Scientist: The target is the epoxyqueuosine reductase QueH from Lactobacillales.

Target sequence: MIDVENILEKMKPNQKINYDWVMQQMVKQWQASDIRPKILMHVCCAPCSTYTLEYLSQWADVTIYFANSNIHPKDEYYRREYVTQKFVHDFNKNTGYSVQFLSAPYEPNEFFKIVHGLEEEPEGGDRCKVCYDFRLDKTAEKAVELGFDYFGSALTISPHKNSQTINTIGIDVQKIYDTQYLPSDLKKNKGYQRSVEMCKDYDIYRQCYCGCIFGAKDQGINLLQIKKDAKAFMSDKDGKEEFPNIRFTFNGKSM

Starting binder sequence: NKKEEILKKIFELLKKKVPEERAKKRLKRLKKEAEKPHITIESLEKARKKLEIMIKGIDKDSPVYKKYQFRIEILKLLEEYKKQ

In silico complex, binder last:
Amino acid sequence: MIDVENILEKMKPNQKINYDWVMQQMVKQWQASDIRPKILMHVCCAPCSTYTLEYLSQWADVTIYFANSNIHPKDEYYRREYVTQKFVHDFNKNTGYSVQFLSAPYEPNEFFKIVHGLEEEPEGGDRCKVCYDFRLDKTAEKAVELGFDYFGSALTISPHKNSQTINTIGIDVQKIYDTQYLPSDLKKNKGYQRSVEMCKDYDIYRQCYCGCIFGAKDQGINLLQIKKDAKAFMSDKDGKEEFPNIRFTFNGKSM
Amino acid sequence: NKKEEILKKIFELLKKKVPEERAKKRLKRLKKEAEKPHITIESLEKARKKLEIMIKGIDKDSPVYKKYQFRIEILKLLEEYKKQ
């Protein structure tokens, strides 16, 4: 199985890296070797899952990992979790793929502990870097536990997130785990545009902030209104549409 | 030799977290990673120091502290391994 660092070692130090190109080279090597790897892909939400699944499902067996203890309030976390699960279900139905869905326990106190002292950092600064590491570490740990070939993150779909930063963190995380990081820059090659189109096609709820309380405060987001909207959304789903539980068995075993 | 002693220390740390057969597999992977030419002592030290800063204010009894301290200890031993 090809390692991202085997590709990077041929590049100049401090070179800005086209991680979309690197990912495509890895995909080409899988195809040349007639390999279909198992990938555990962290997602923050349904919108970031859309193009990610459309692209990767062609070449790999993808499992989505919803590990987002940064999201607040709790009601918004459950709304995003529900919408992501529903998207995966609808995507499989429409495409015939068998993308699987896993959710991590919601542990917001762990998030608050790891970002303590960084509350006043600007968006995209050290707080967000710690947040990326926290979520990528959880994903790598789960990937080892369940025997995935790769772990990665769909965070690179966002035009507002630095893909160099996210990929550097993923490469650092892989150094201590028995798994490999799949680099990406999913916003490139019209990936962001495609994600917007897919959100319309699948009628996907689009959030207005990253999910963390500190980002919400900076944007002036009314968290009480978010809580009310999320509760109303979830109440509207109760009893009207059977929500399939796709927290399924992995490799035939209950998760 | 010193490399073998360091690998034994890493193995003992891994056995505290996973069954012995998984610990052997993880050790082989970690050794292979440490031996890559672009993995330098400096790159390992930078990753470790970032984690040390990140956990500085966290309660040592918390699960998140213990998780990241384990990463720090593995990186320290990989730094030693690379120096040999």
């Amino acid at each position: 199985m090809i390692d991202v660092e085997n590709i990077l070692e041929k590049m100049k130090p401090n070179q800005k890296i086209n991680y979309d190109w690197v990912m495509q080279q890895m995909v080409k090597q899988w195809q040349a070797s007639d390999i279909r790897p198992k990938i555990l892909m962290h997602v923050c939400c349904a919108p970031c899952s859309t193009y990610t699944l459309e692209y990767l499902s062609q070449w790999a067996d993808v499992t989505i990992y919803f590990a987002n203890s940064n999201i607040h309030p709790k009601d918004e976390y459950y709304r995003r979790e529900y919408v992501t699960q529903k998207f995966v279900h609808d995507f499989n139905k429409n495409t015939g793929y068998s993308v699987q869905f896993l959710s991590a326990p919601y542990e917001p106190n762990e998030f608050f502990k790891i970002v303590h002292g960084l509350e006043e950092e600007p968006e995209g600064g050290d707080r967000c870097k710690v947040c990326y590491d926290f979520r990528l570490d959880k994903t790598a740990e789960k990937a080892v536990e369940l025997g995935f070939d790769y772990f990665g993150s769909a965070l690179t779909i966002s035009p507002h997130k630095n893909s160099q930063t996210i990929n550097t963190i993923g490469i650092d995380v892989q150094k201590i785990y028995d798994t490999q990081y799949l680099p990406s820059d999913l916003k490139k090659n019209k990936g962001y545009q495609r994600s917007v189109e897919m959100c319309k096609d699948y009628d996907i709820y689009r959030q207005c902030y990253c999910g963390c309380i500190f980002g919400a405060k900076d944007q002036g987001i009314n968290l009480l209104q978010i809580k009310k909207d999320a509760k109303a959304f979830m109440s509207d789903k109760d009893g009207k549409e059977e929500f399939p539980n796709i927290r399924f068995t992995f490799n035939g075993k209950s998760m | 030799n010193k490399k073998e002693e360091i690998l034994k220390k890493i193995f003992e740390l891994l056995k505290k977290k996973v069954p012995e057969e998984r610990a052997k597999k993880r050790l082989k992977r970690l050794k292979k990673e440490a031996e890559k030419p672009h993995i330098t002592i400096e790159s390992l030290e930078k990753a470790r120091k970032k984690l040390e800063i990140m956990i500085k204010g966290i309660d040592k009894d918390s699960p998140v502290y213990k998780k990241y301290q384990f990463r720090i200890e593995i990186l320290k031993l990989l730094e030693e391994y690379k120096k040999q």

Colleague: All structures and outcomes here are computed, and none has been confirmed by experiment.

Scientist: The first trial is H38->Y, at a binder loop residue that rests against the target's E9. Is the variant predicted to bind more tightly than the starting sequence?

Colleague: No, predicted binding is weaker. The variant has no reliable placement on the target, so there are no new contacts to explain why. The starting sequence remains the parent sequence.

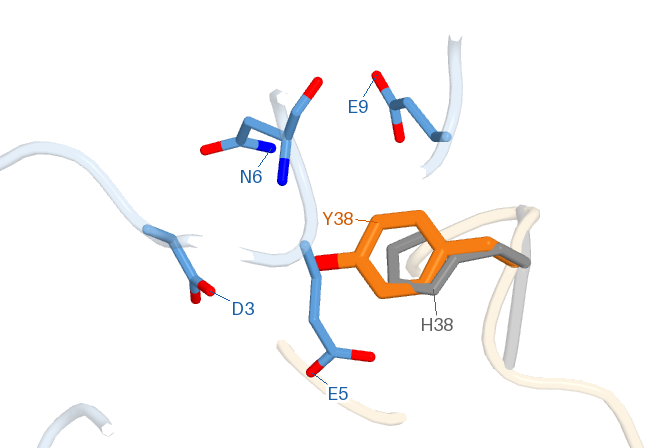
H38->Y overlaid on the earlier pose near target D3, E5, N6 and E9, with the old side chain gray, the new one orange and target residues blue. Here and below, any dashes link polar atoms that lie close in one sampled model; a bond that most other predictions lack is treated as absent in the text.

Scientist: In the binder's second helix, K25 only grazes the target's D178. Is K25->H a stronger binder in the predictions?

Colleague: No, weaker, and its position on the target is uncertain. Histidine is shorter and mostly neutral, so it may forfeit a loose attraction to that aspartate.

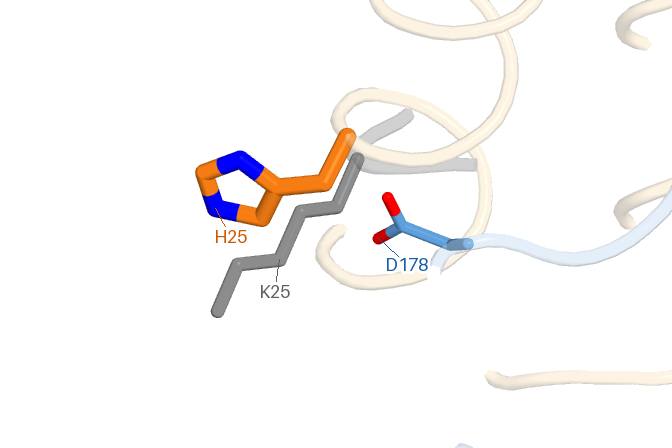
K25->H beside target D178.

Scientist: L30, on the same helix, brushes the target's K175. Might L30->I be expected to bind more poorly?

Colleague: Yes, poorer binding is expected, with no dependable pose. Isoleucine branches close to the backbone, which may suit this helical site less well.

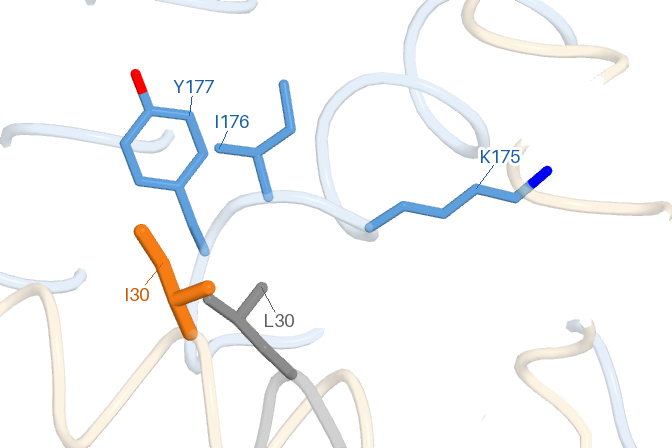
L30->I near target K175, I176 and Y177.

Scientist: L78, in the binder's fourth helix, makes no consistent target contact. Would passing over L78->F mean missing a better binder?

Colleague: No, predicted binding declines. The complex is poorly defined, and the contacts offer no explanation.

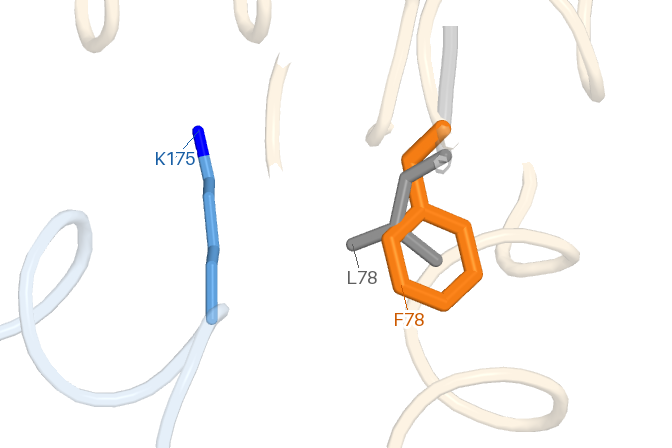
L78->F near target K175.

Scientist: Back at binder L30, with its light touch on the target's K175, does L30->M give tighter predicted binding than the parent sequence?

Colleague: Yes, much tighter, and the edit carries forward. M30 lies against K175, and the pose shifts. Binder V18 and P19 meet target Y177 and D178, while binder R26 takes over from R29 in hydrogen bonding to the target's T179 backbone. Flexible, unbranched methionine probably fits along the lysine's hydrocarbon stem better than leucine or isoleucine can.

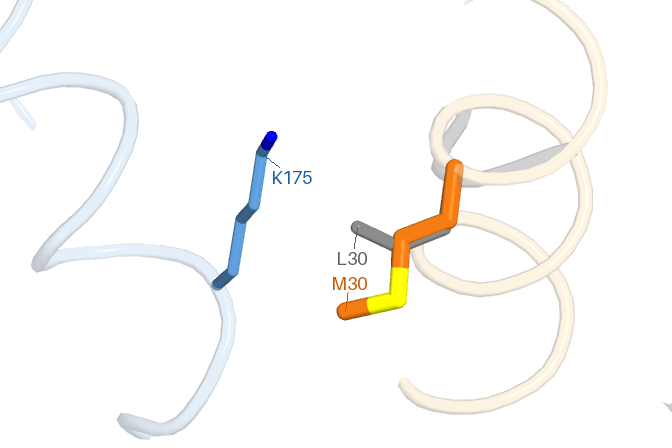
L30->M beside target K175, with the old binder overlaid on the new pose.

Scientist: Binder R26 now hydrogen bonds to the target backbone at Q174, K175, Y177 and T179, and leans on Q174 and K175. Is R26->I predicted to be stronger?

Colleague: No, far weaker. The pose moves, and I26 touches target Y177 and D178 without those hydrogen bonds. This stretch of backbone seems to favor a far-reaching side chain that can donate one, and isoleucine is short and nonpolar.

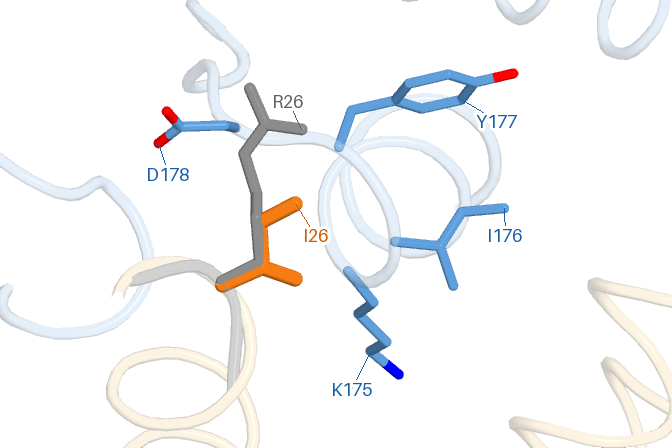
R26->I near target K175 through D178, with the old binder overlaid on the new pose.

Scientist: K67, in the binder's fourth helix, sits against the target's D137 and forms salt bridges with D137 and E141. Should we expect K67->A to bind more poorly?

Colleague: Yes, much poorer binding is expected, and the variant finds no convincing placement. Alanine has neither the length nor the charge to engage those acidic residues, which likely explains the loss.

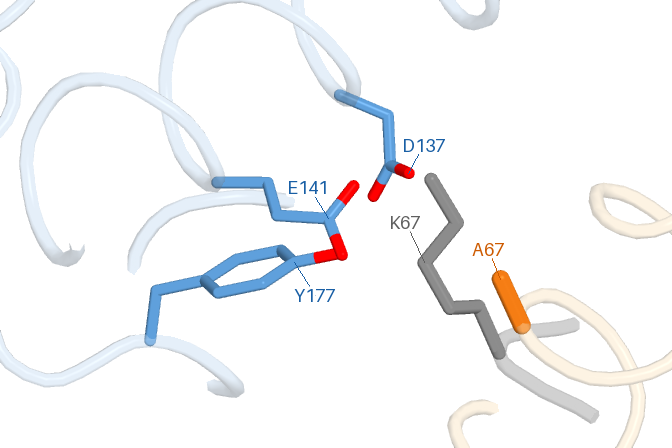
K67->A near target D137, E141 and Y177.

Scientist: In the current parent sequence, H38 has no lasting contact with the target. Would skipping H38->Y on this background mean missing a better binder?

Colleague: No, predicted binding falls sharply, again without a trustworthy pose. The contacts don't say why, but a residue without a steady partner is evidently not always free to change.

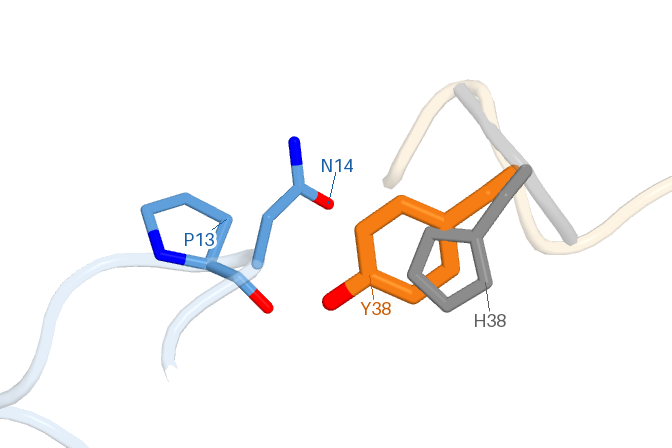
H38->Y overlaid on the earlier pose near target P13 and N14.

Scientist: K50, in the binder's third helix, forms a salt bridge with the target's D126 but lies near the similarly charged K129. Is K50->R modelled as binding more tightly?

Colleague: Yes, and it becomes the parent sequence. R50 forms salt bridges with target D133 and D172 and nestles against K129, V130 and I169. Arginine's longer reach and broad charged tip plausibly let it span those aspartates. The pose also shifts: binder V18 and P19 lose their contacts, while R26 settles against target I176 and Y177 and pairs with D178.

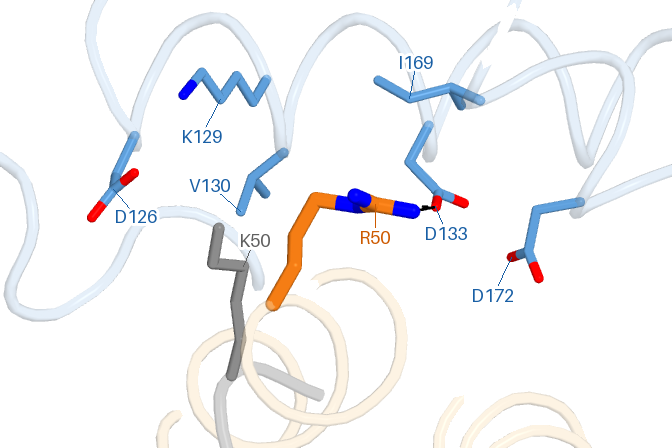
K50->R among target D126, K129, V130, D133, I169 and D172.

Scientist: On that same binder helix, M54 rests on the target's I114 and V130. Is M54->F a stronger predicted binder?

Colleague: No, much weaker. F54 contacts target K129, V130 and D133 but leaves I114. Binder R50 loses its packing with K129 and I169, and binder E33 its salt bridge with K175. Some contacts appear elsewhere, but the rigid ring seems to crowd R50 where methionine fits alongside it.

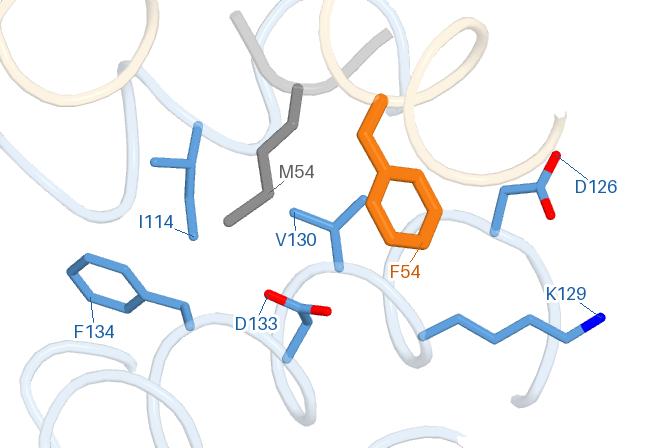
M54->F near target I114, K129, V130, D133 and F134.

Scientist: R71, in the binder's fourth helix, forms salt bridges with target D133, D137 and D172 and lies against V173 and I176. Might R71->E be expected to bind more poorly?

Colleague: Yes, far poorer binding is expected, and no credible pose emerges. The edit aims a negative charge at a cluster of aspartates, probably turning attraction into repulsion.

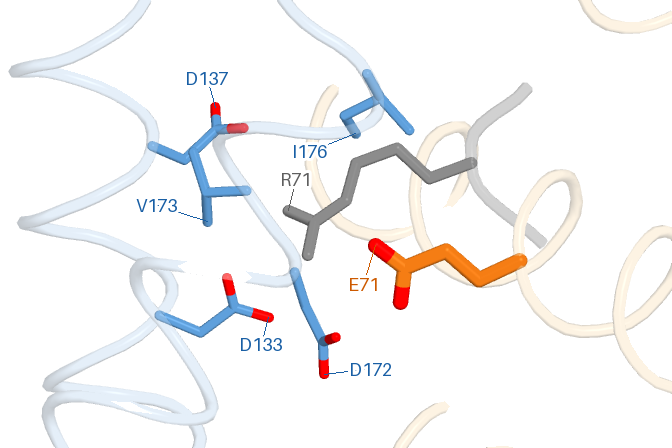
R71->E near target D133, D137, D172, V173 and I176.

Scientist: V64, earlier in that helix, just skims the target's E110. If I set V64->D aside, would I miss a better binder?

Colleague: Yes, it is predicted to bind better, and it carries forward. The contacts don't account for that, since D64 merely brings a like charge near E110. Aspartate often stabilizes the start of a helix, so the benefit could lie within the binder, but that is a guess.

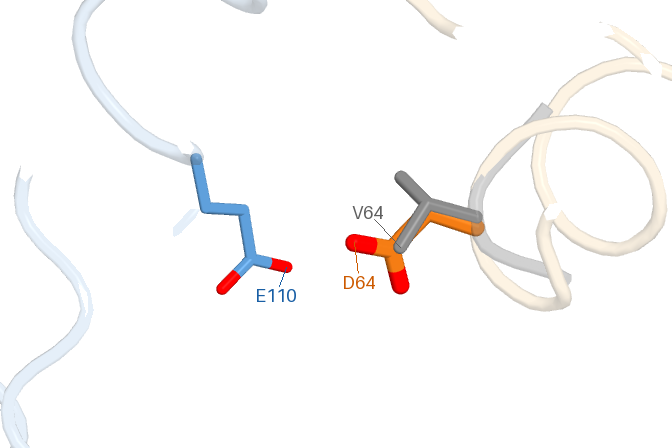
V64->D beside target E110.

Scientist: K36, in a binder loop, touches the target's E5 and hydrogen bonds to its backbone. Does K36->T tighten predicted binding?

Colleague: Yes, and it joins the parent sequence. T36 sits against target L8, and binder K32 now contacts E5. Binder E33 is no longer close to the like charge of target D3, while binder D64 gains a salt bridge with K138 but also approaches the acidic D137. Binder H38 loses a hydrogen bond to E5, and M54 its contact with F134. Compact threonine may let the loop seat better, though so many changes leave the cause uncertain.

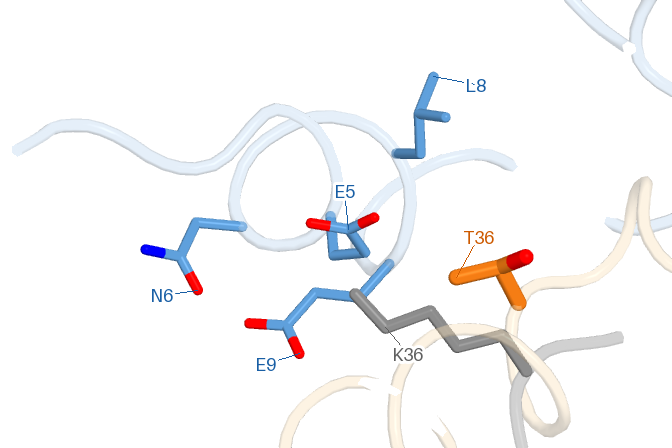
K36->T near target E5, N6, L8 and E9.

Scientist: Binder R26 now hydrogen bonds to the target's I176 backbone, contacts I176 and Y177, and forms a salt bridge with D178. Is R26->Y predicted to be stronger?

Colleague: No, about equivalent, so R26 stays. Y26 lies along target I176, Y177 and D178 and hydrogen bonds to the D178 backbone, while binder K25 picks up a salt bridge with D178. Unlike isoleucine in the earlier background, tyrosine keeps both reach and hydrogen bonding, and its neighbor may make up for the missing charge.

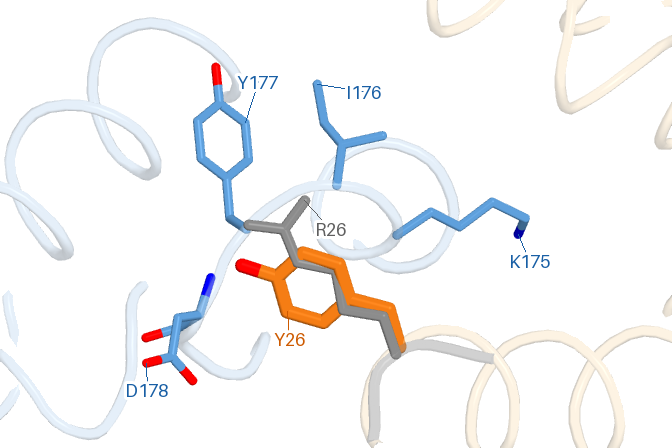
R26->Y near target K175, I176, Y177 and D178.

Scientist: L75, in the binder's fourth helix, rests against the target's K175. Would you expect L75->I to bind more poorly?

Colleague: No, predicted binding is similar, and L75 is retained. I75 has no persistent target contact, which suggests that the leucine's contact contributes little.

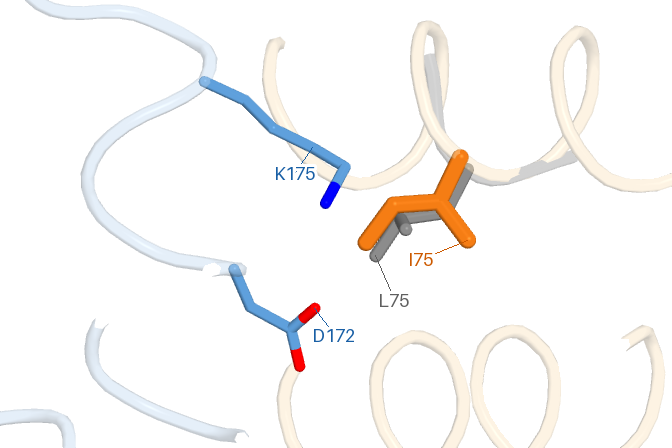
L75->I near target D172 and K175.

Scientist: Which design comes out best overall?

Colleague: The one carrying L30->M/K36->T/K50->R/V64->D. It is predicted to bind far better than the starting sequence, with a confidently modelled interface.

Final binder sequence: NKKEEILKKIFELLKKKVPEERAKKRLKRMKKEAETPHITIESLEKARKRLEIMIKGIDKDSPDYKKYQFRIEILKLLEEYKKQ

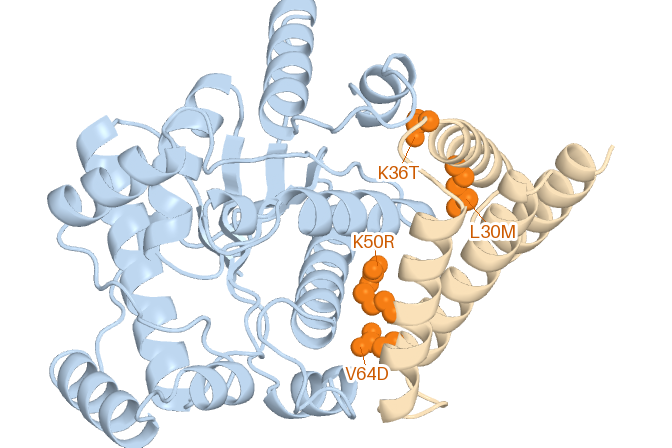
The final complex, with the target pale blue, the binder pale orange and side chains that differ from the start shown as orange spheres.

Scientist: So what does this target want from a binder?

Colleague: The predictions favor long, positive side chains facing its acidic patch. Binder R50 and R71 both pair with target D133 and D172, and K67 pairs with D137 and E141. Removing the charge at binder position 67 or reversing it at 71 is very costly.

They also favor hydrogen bond donors along the target backbone from Q174 to T179, supplied by binder R26 and R29. Position 26 accepts tyrosine but fares badly with isoleucine.

For packing, flexible methionine is preferred at binder position 30, against target K175, and at 54, against I114 and V130. Toward the edges, threonine is favored at binder position 36, beside target L8, and aspartate at 64, for less clear reasons.

The predictions argue against isoleucine at binder position 30, histidine at 25, tyrosine at 38, and phenylalanine at 54 or 78. Even positions with little apparent contact can matter, and a more hydrophobic or bulkier side chain is no guarantee of better predicted binding.